Engineer: The target is a winged helix DNA-binding domain-containing protein from Bacillales, possibly just one domain of it: MQTIELSVQEIRNLRLCAQQLSVDTETQNISIEKILQTNCGVQAQYPSDAALALHVRMNNLTSKDLKQILIDERTIVRTWCMRGTLHFLAAEDFHWLIGLHGEVFIQKSKRRYEQLGIDEKLYEKCIDKLYLLFSQSESLTRDEVKDYLMTQGIKLEGQAPYHLLRRAALNGLICFGPDRKSEPTYVLVENWLKIKPQHLSKEEALHTLVRRYLEAYGPATLADLANWSGLPLKTIRQGWKSVSNEMIEVKNGEHRLYMLEEQFLSNKSKIIDSSVLLVPAYDTYLLGYQNRELILSPNAEKDVYRGGGLLRPAIVINGYIVGSWEIKHYQRRIEVRINALPEIVEPVQKEINLEVQRVGTFFGMPAELIL

The starting design is a 63-residue minibinder: MTEDEKMDLFLEVAEKLKERFGAASYQLYLNPDLNSFDMDFYNKDGEQIDEAELFFGTLEVIR

Predicted starting complex, target first:
């Protein structure tokens, strides 16, 4: 394996390129599906944050466009995946991604299923009945599922309906459908998707996951991948080993990172002139790494990474997370407030204001920078 | 109450519940549809052992 020595800034630049944050998106015709394939999804616990993460990487996306792709074209899907959290996934990747993650997070919930009274026999009975129900329905809310099961002699209380549906989704049976009056619905995957998702063996899926992760997050480590995916280290080490002949080692002081050689050769000469980005909460740049020393200012750490998995939107200057930002919505405009050290933001105020205008474009409103 | 103040409050509650449940870690999720925070608690092996839910309308009562 070849070893190269890079500066911290060179590593940051490679990561920006990998995550589609450094290319001239105004001249590139990159699609949402391509971004989601490359990144193996975008976290979508909050769909508006996920939509903004896509918008940052491509210039002309609106929240209305995303709804059309999810509901009408159905080339992307929302479901539980990496770390057991909700993601937008490319629809063609649905089966192999769920195949890697689903059982892991089902097993981590087994004690909770027992507490809720959902043993294996009850689960199997529920799934058989739900398959029939979903086969005859376009979409169903959690309450509609609960009510149907009650008519079948199955009473689920408390959080049991939520956990039943999440387990069914982790098994690949259902995914999220169109919201109904701001209430989530679920659909049968085999009836909903207009394309057939790709099937991969476990070995092919692990190999693909490692390649996709390094394509979007490299230079990175095995520990970074474990943190990002939520998969057991032993499981992903097999996939990592299968890709290792395609990797190079990137050295910076004590840091030993890895990336695909083909990607290094593709990106090493790209020049990034003064990069200023406003990324949303839970952006892939914020979630991608266990060790954040190379990209996170100590002054920004507690501001952006609040604890308990809570993340705030971040301002990123030349690949360095230096602070947070927030939106205040008014009837006909938005205000964007930056929370970062004045000496860091003053030199780049013009660039920050350009990014604030991009946020305004996403929301379809005039935007004002508040320092 | 600002969003930052709400996050700090929920983190404070989560730390106390973590101790009460004997958990090793926790994860918070804001649920905008229910105006609540879901709290999942995990043992040292990463298995979920308990959960809680706090609603914004009831948050002021919990303190």

What does the site look like?

Analyst: The binder's helix and first strand meet a glycine-rich target loop. Binder Met7, Leu11, Leu28 and Phe37 gather around target Leu310, while binder Asp4 and Asp8 pair with the loop's arginines. Other contacts reach target Tyr46 and a basic helix bearing Lys108, Arg111 and Arg112. All structures and outcomes here come from computational prediction, not from measurement.

Engineer: What does glutamine 48 to methionine do in the binder?

Analyst: It is predicted to be neutral. This loop residue still rests against target Arg112 but loses its backbone hydrogen bond with target Lys108, suggesting that bond is dispensable.

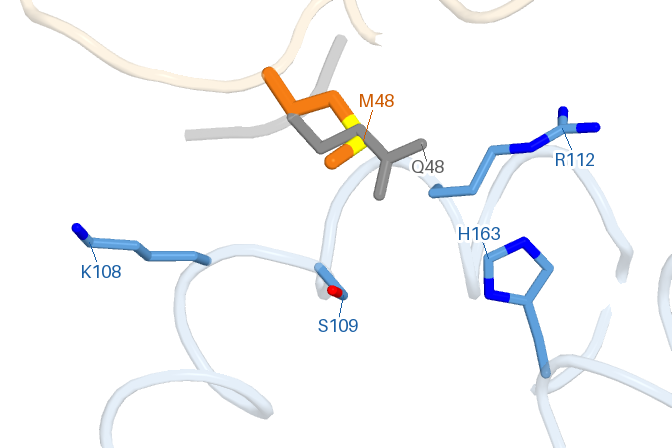
Glutamine 48 (gray) to methionine (orange), with target Lys108, Arg112 and His163 in blue. Only one of the repeated predictions is pictured each time, with dashes for its possible hydrogen bonds; some don't hold up in repeat predictions, and the text doesn't count them.

Engineer: And leucine 28 to tyrosine?

Analyst: That is predicted to be deleterious. Leucine, on the first strand, touches target Gly308 and Leu310 and shares a backbone hydrogen bond with that glycine. The variant cannot be placed reliably; perhaps a bulky ring fits poorly here.

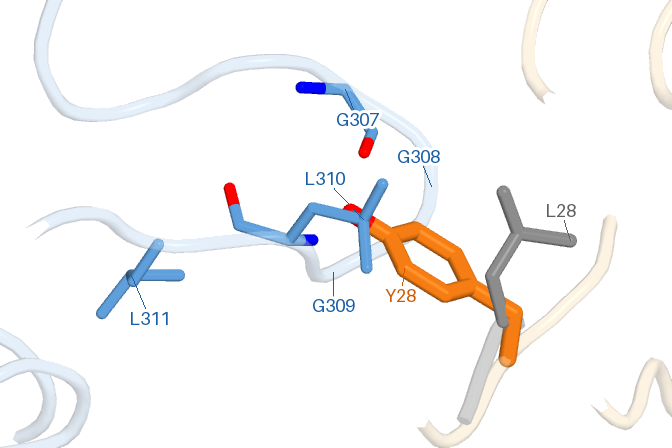
Leucine 28 to tyrosine, laid onto the earlier pose, with target Gly307 through Leu311.

Engineer: What about leucine 28 to methionine?

Analyst: The prediction is neutral. Methionine keeps the bond to target Gly308 and the packing against Leu310, so a flexible, nonpolar chain seems an adequate substitute. Leucine stays.

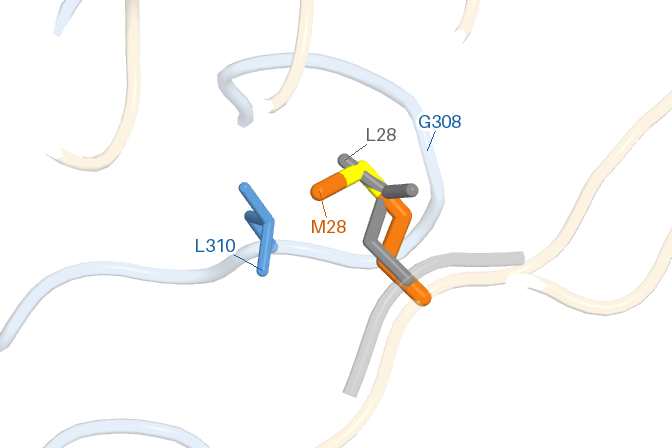
Leucine 28 to methionine, with target Gly308 and Leu310.

Engineer: Isoleucine 49 to arginine, on the third strand?

Analyst: This is also predicted to be neutral. Packing against target Arg111 and a backbone hydrogen bond to Gln115 give way to a backbone bond to Arg111. The binder shifts, and gains and losses elsewhere may cancel.

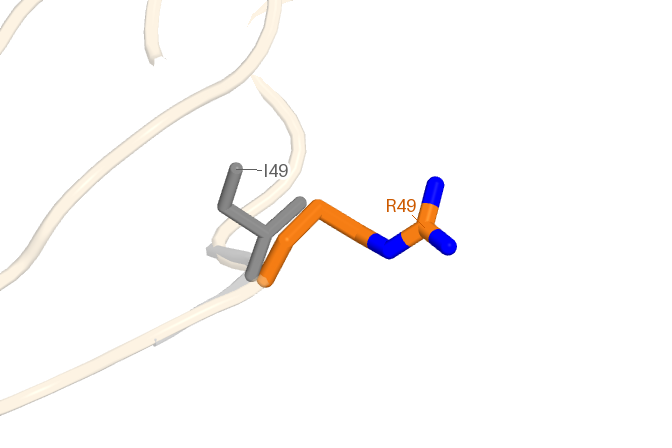
Isoleucine 49 to arginine, with the old binder laid onto the new pose.

Engineer: How does glutamate 47 to asparagine fare?

Analyst: It is predicted to be neutral. Either loop residue only grazes target Lys108, so the negative charge probably contributes little.

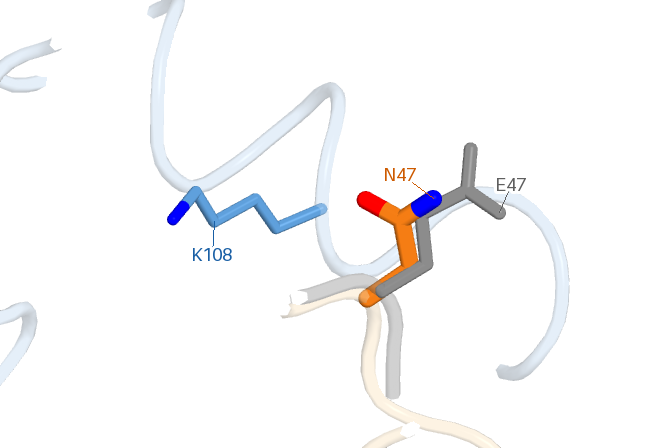
Glutamate 47 to asparagine, with target Lys108.

Engineer: And proline 32 to valine?

Analyst: The predicted effect is neutral. This loop position loses its contact with target Tyr46, possibly offset by new packing elsewhere against target Lys108 and Gln159. The starting design remains the current lead.

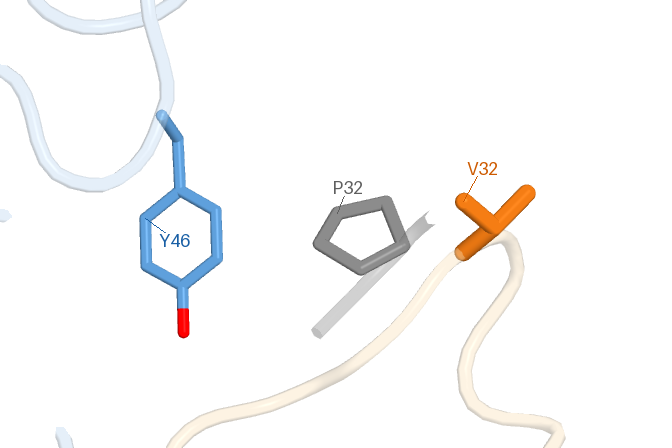
Proline 32 to valine, with target Tyr46.

Engineer: Next door, aspartate 33 to methionine?

Analyst: That mutation is predicted to be strongly beneficial. Aspartate only brushes target Ser182 and Pro184. Methionine nestles among target Leu86, Tyr162, Phe176 and Pro184, and its backbone hydrogen-bonds to Arg142. This largely hydrophobic pocket likely suits a long nonpolar chain better than a short, charged one. The binder shifts, giving up some contacts with the basic helix while its Asn31 gains a hydrogen bond to target Tyr162. This becomes the current lead.

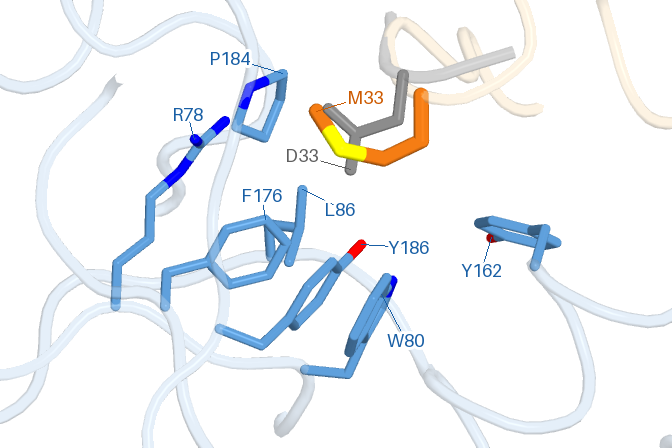
Aspartate 33 to methionine, with the old binder laid onto the new pose beside target Leu86, Tyr162, Phe176 and Pro184.

Engineer: Phenylalanine 37 to methionine, on the second strand?

Analyst: It is predicted to be neutral. In the current lead, phenylalanine has no consistent target contact. Methionine reaches target Leu310, but to no evident advantage.

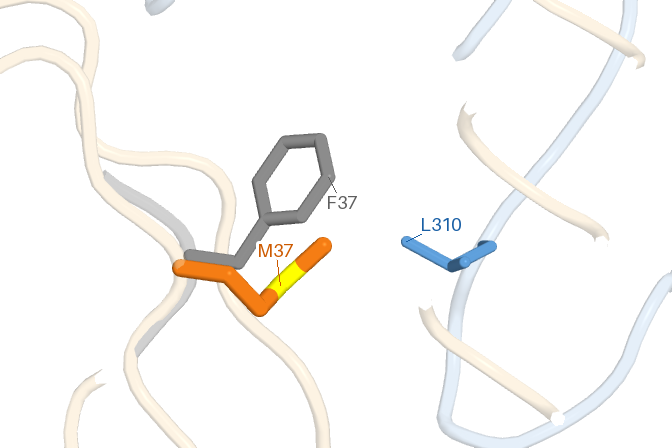
Phenylalanine 37 to methionine, with target Leu310.

Engineer: What about phenylalanine 55 to glycine?

Analyst: This variant is predicted to be deleterious. The ring's packing against target Gln159 disappears, although binder Glu53 gains a hydrogen bond there. Glycine may also loosen the third strand, where it sits.

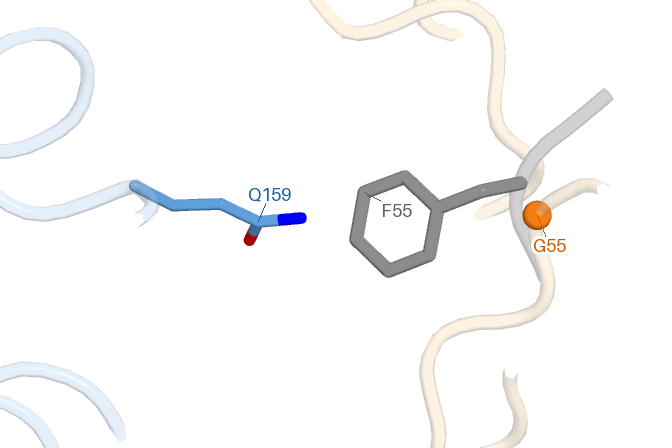
Phenylalanine 55 to glycine, with target Gln159.

Engineer: And leucine 28 to phenylalanine?

Analyst: The prediction is strongly deleterious. Phenylalanine keeps leucine's contacts, but neighboring binder Gln27 loses its hydrogen bond to the backbone of target Gly308. That hardly explains so large an effect; as with tyrosine, a rigid ring may strain the fit.

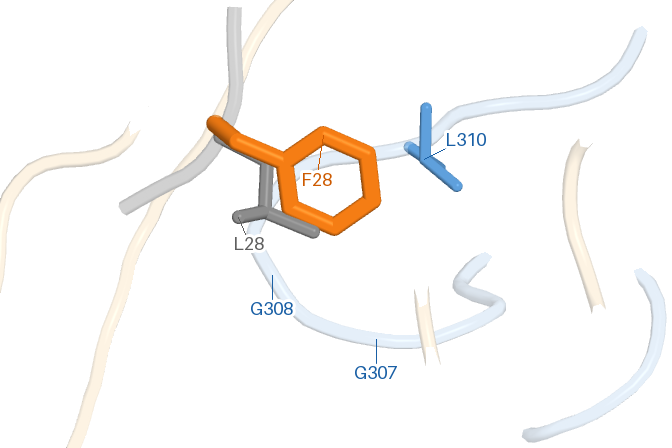
Leucine 28 to phenylalanine, with target Gly307, Gly308 and Leu310.

Engineer: Aspartate 50 to isoleucine, on the third strand?

Analyst: It is predicted to be neutral. A salt bridge with target Arg111 goes, and isoleucine finds no lasting partner. New hydrogen bonds elsewhere, to target His163 and Gln115, may compensate.

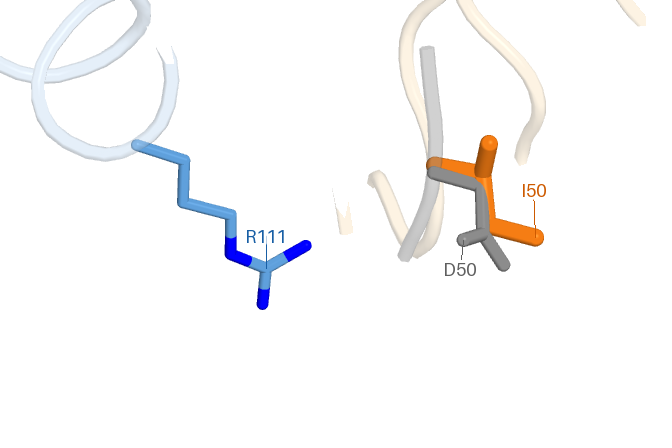
Aspartate 50 to isoleucine, with target Arg111.

Engineer: How about leucine 30 to methionine?

Analyst: That too is predicted to be neutral. This first-strand position keeps its backbone hydrogen bond to target Gln45 and its packing against Tyr46. The lost contact with target Tyr282 appears unimportant.

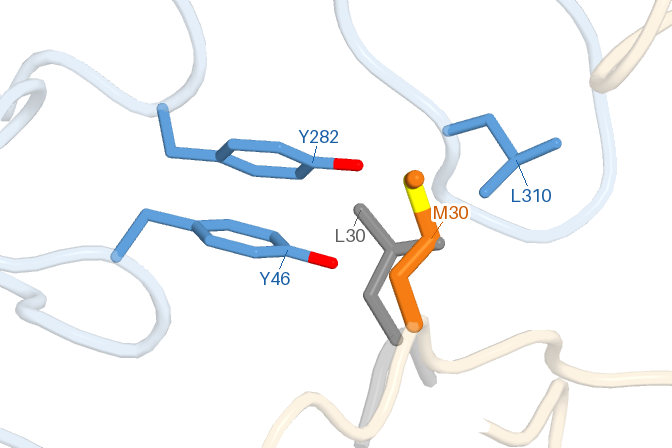
Leucine 30 to methionine, with target Tyr46, Tyr282 and Leu310.

Engineer: Phenylalanine 10 to glycine, in the helix?

Analyst: The mutation is predicted to be beneficial. Neither residue holds a target contact, and glycine usually destabilizes helices, so the cause is unclear. Removing the ring may let the helix settle differently: binder Glu3 now packs against and hydrogen-bonds to target Tyr46, though some other contacts lapse. Gly10 joins Met33 in the current lead.

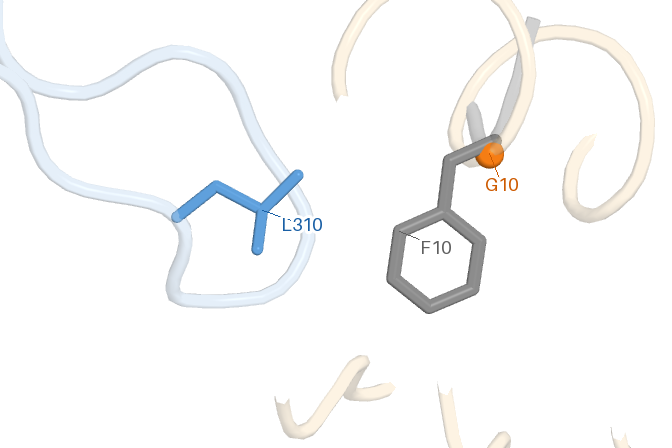
Phenylalanine 10 to glycine, with target Leu310.

Engineer: And alanine 52 to lysine?

Analyst: It is predicted to be strongly deleterious. This third-strand position has no stable target contact before or after. Binder Asn31 stops packing against target Tyr162, while binder Asp50 gains a salt bridge with target Arg111. Those changes leave the penalty unexplained.

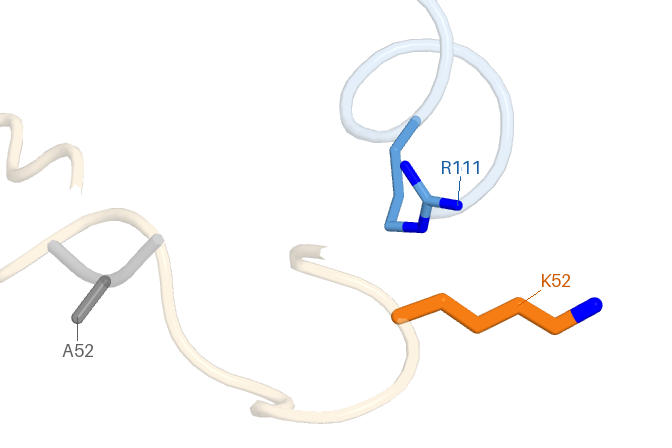
Alanine 52 to lysine, with the old binder laid onto the new pose beside target Arg111.

Engineer: What does leucine 28 to glutamate do?

Analyst: The predicted effect is strongly deleterious. Leucine sits against target Leu310 and bonds to the Gly308 backbone, whereas the variant has no dependable placement. Burying a charge at this nonpolar spot is probably costly.

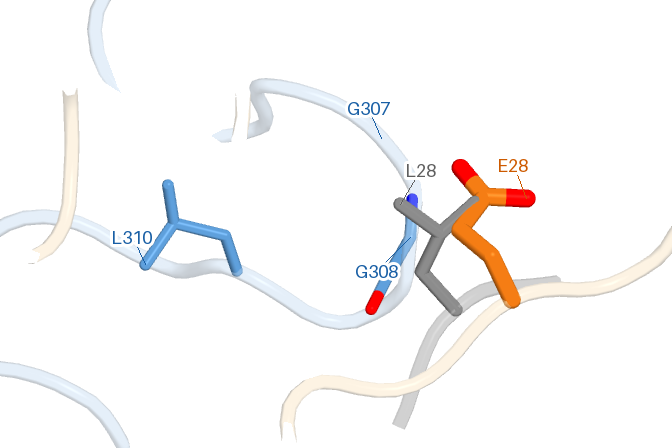
Leucine 28 to glutamate, with target Gly307, Gly308 and Leu310.

Engineer: Glutamate 3 to arginine, near the start of the helix?

Analyst: This is predicted to be beneficial. Arginine gives up the hydrogen bond to target Tyr46 but still lies against it, and adds a salt bridge with target Asp49. Matching that acidic residue with a positive charge plausibly explains the gain. The current lead now includes Arg3.

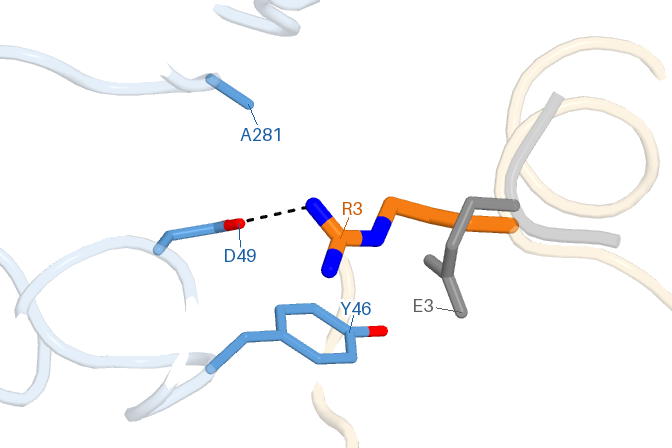
Glutamate 3 to arginine, with target Tyr46, Asp49 and Ala281.

Engineer: And asparagine 31 to tyrosine, on the first strand?

Analyst: That variant is predicted to be strongly deleterious. The hydrogen bond to target Tyr162 is lost, and the new ring merely skims target Tyr46. Binder Met33 also loses contact with target Leu86 and Arg142, suggesting the extra bulk unsettles the adjoining loop. Asparagine stays.

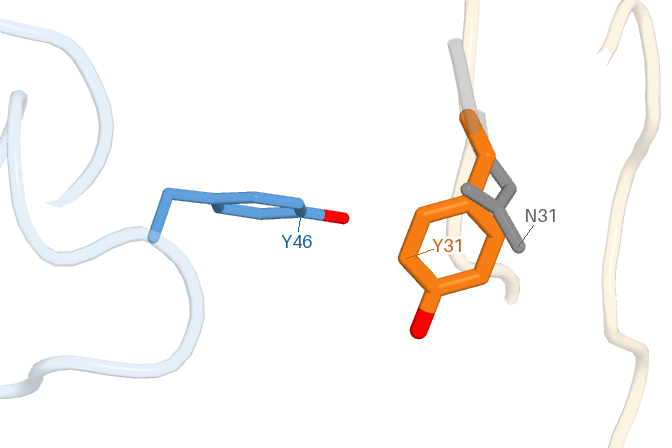
Asparagine 31 to tyrosine, with the old binder laid onto the new pose beside target Tyr46.

Engineer: Which design ranks best overall?

Analyst: The one combining aspartate 33 to methionine, phenylalanine 10 to glycine and glutamate 3 to arginine. It ranks far above the start, with a confidently predicted interface: MTRDEKMDLGLEVAEKLKERFGAASYQLYLNPMLNSFDMDFYNKDGEQIDEAELFFGTLEVIR

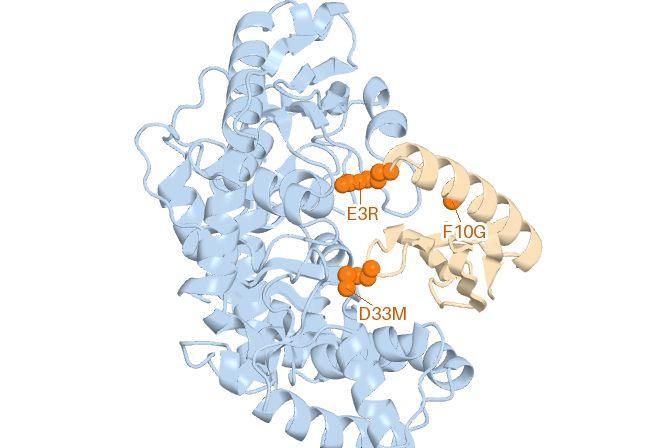
The final complex, with the target pale blue, the binder pale orange and its changed side chains as orange spheres.

Engineer: So what does this target want from a binder?

Analyst: The predictions favor a long hydrophobic side chain at binder position 33, filling the pocket of target Leu86, Tyr162, Phe176 and Pro184, and a compact polar one at 31 to hydrogen-bond with that tyrosine. At 28 they favor leucine or methionine, with the backbone paired to target Gly308 and the side chain joining binder Met7 and Leu11 around target Leu310.

The preferred design also matches charges: binder Arg3 meets target Asp49, while binder Asp4, Asp8, Glu51 and Glu53 meet target arginines, though no variant tests those acids. Glycine is favored over phenylalanine at 10, apparently indirectly. The substitutions to avoid, by these predictions, are aromatic rings or glutamate at 28, tyrosine at 31, lysine at 52 and glycine at 55.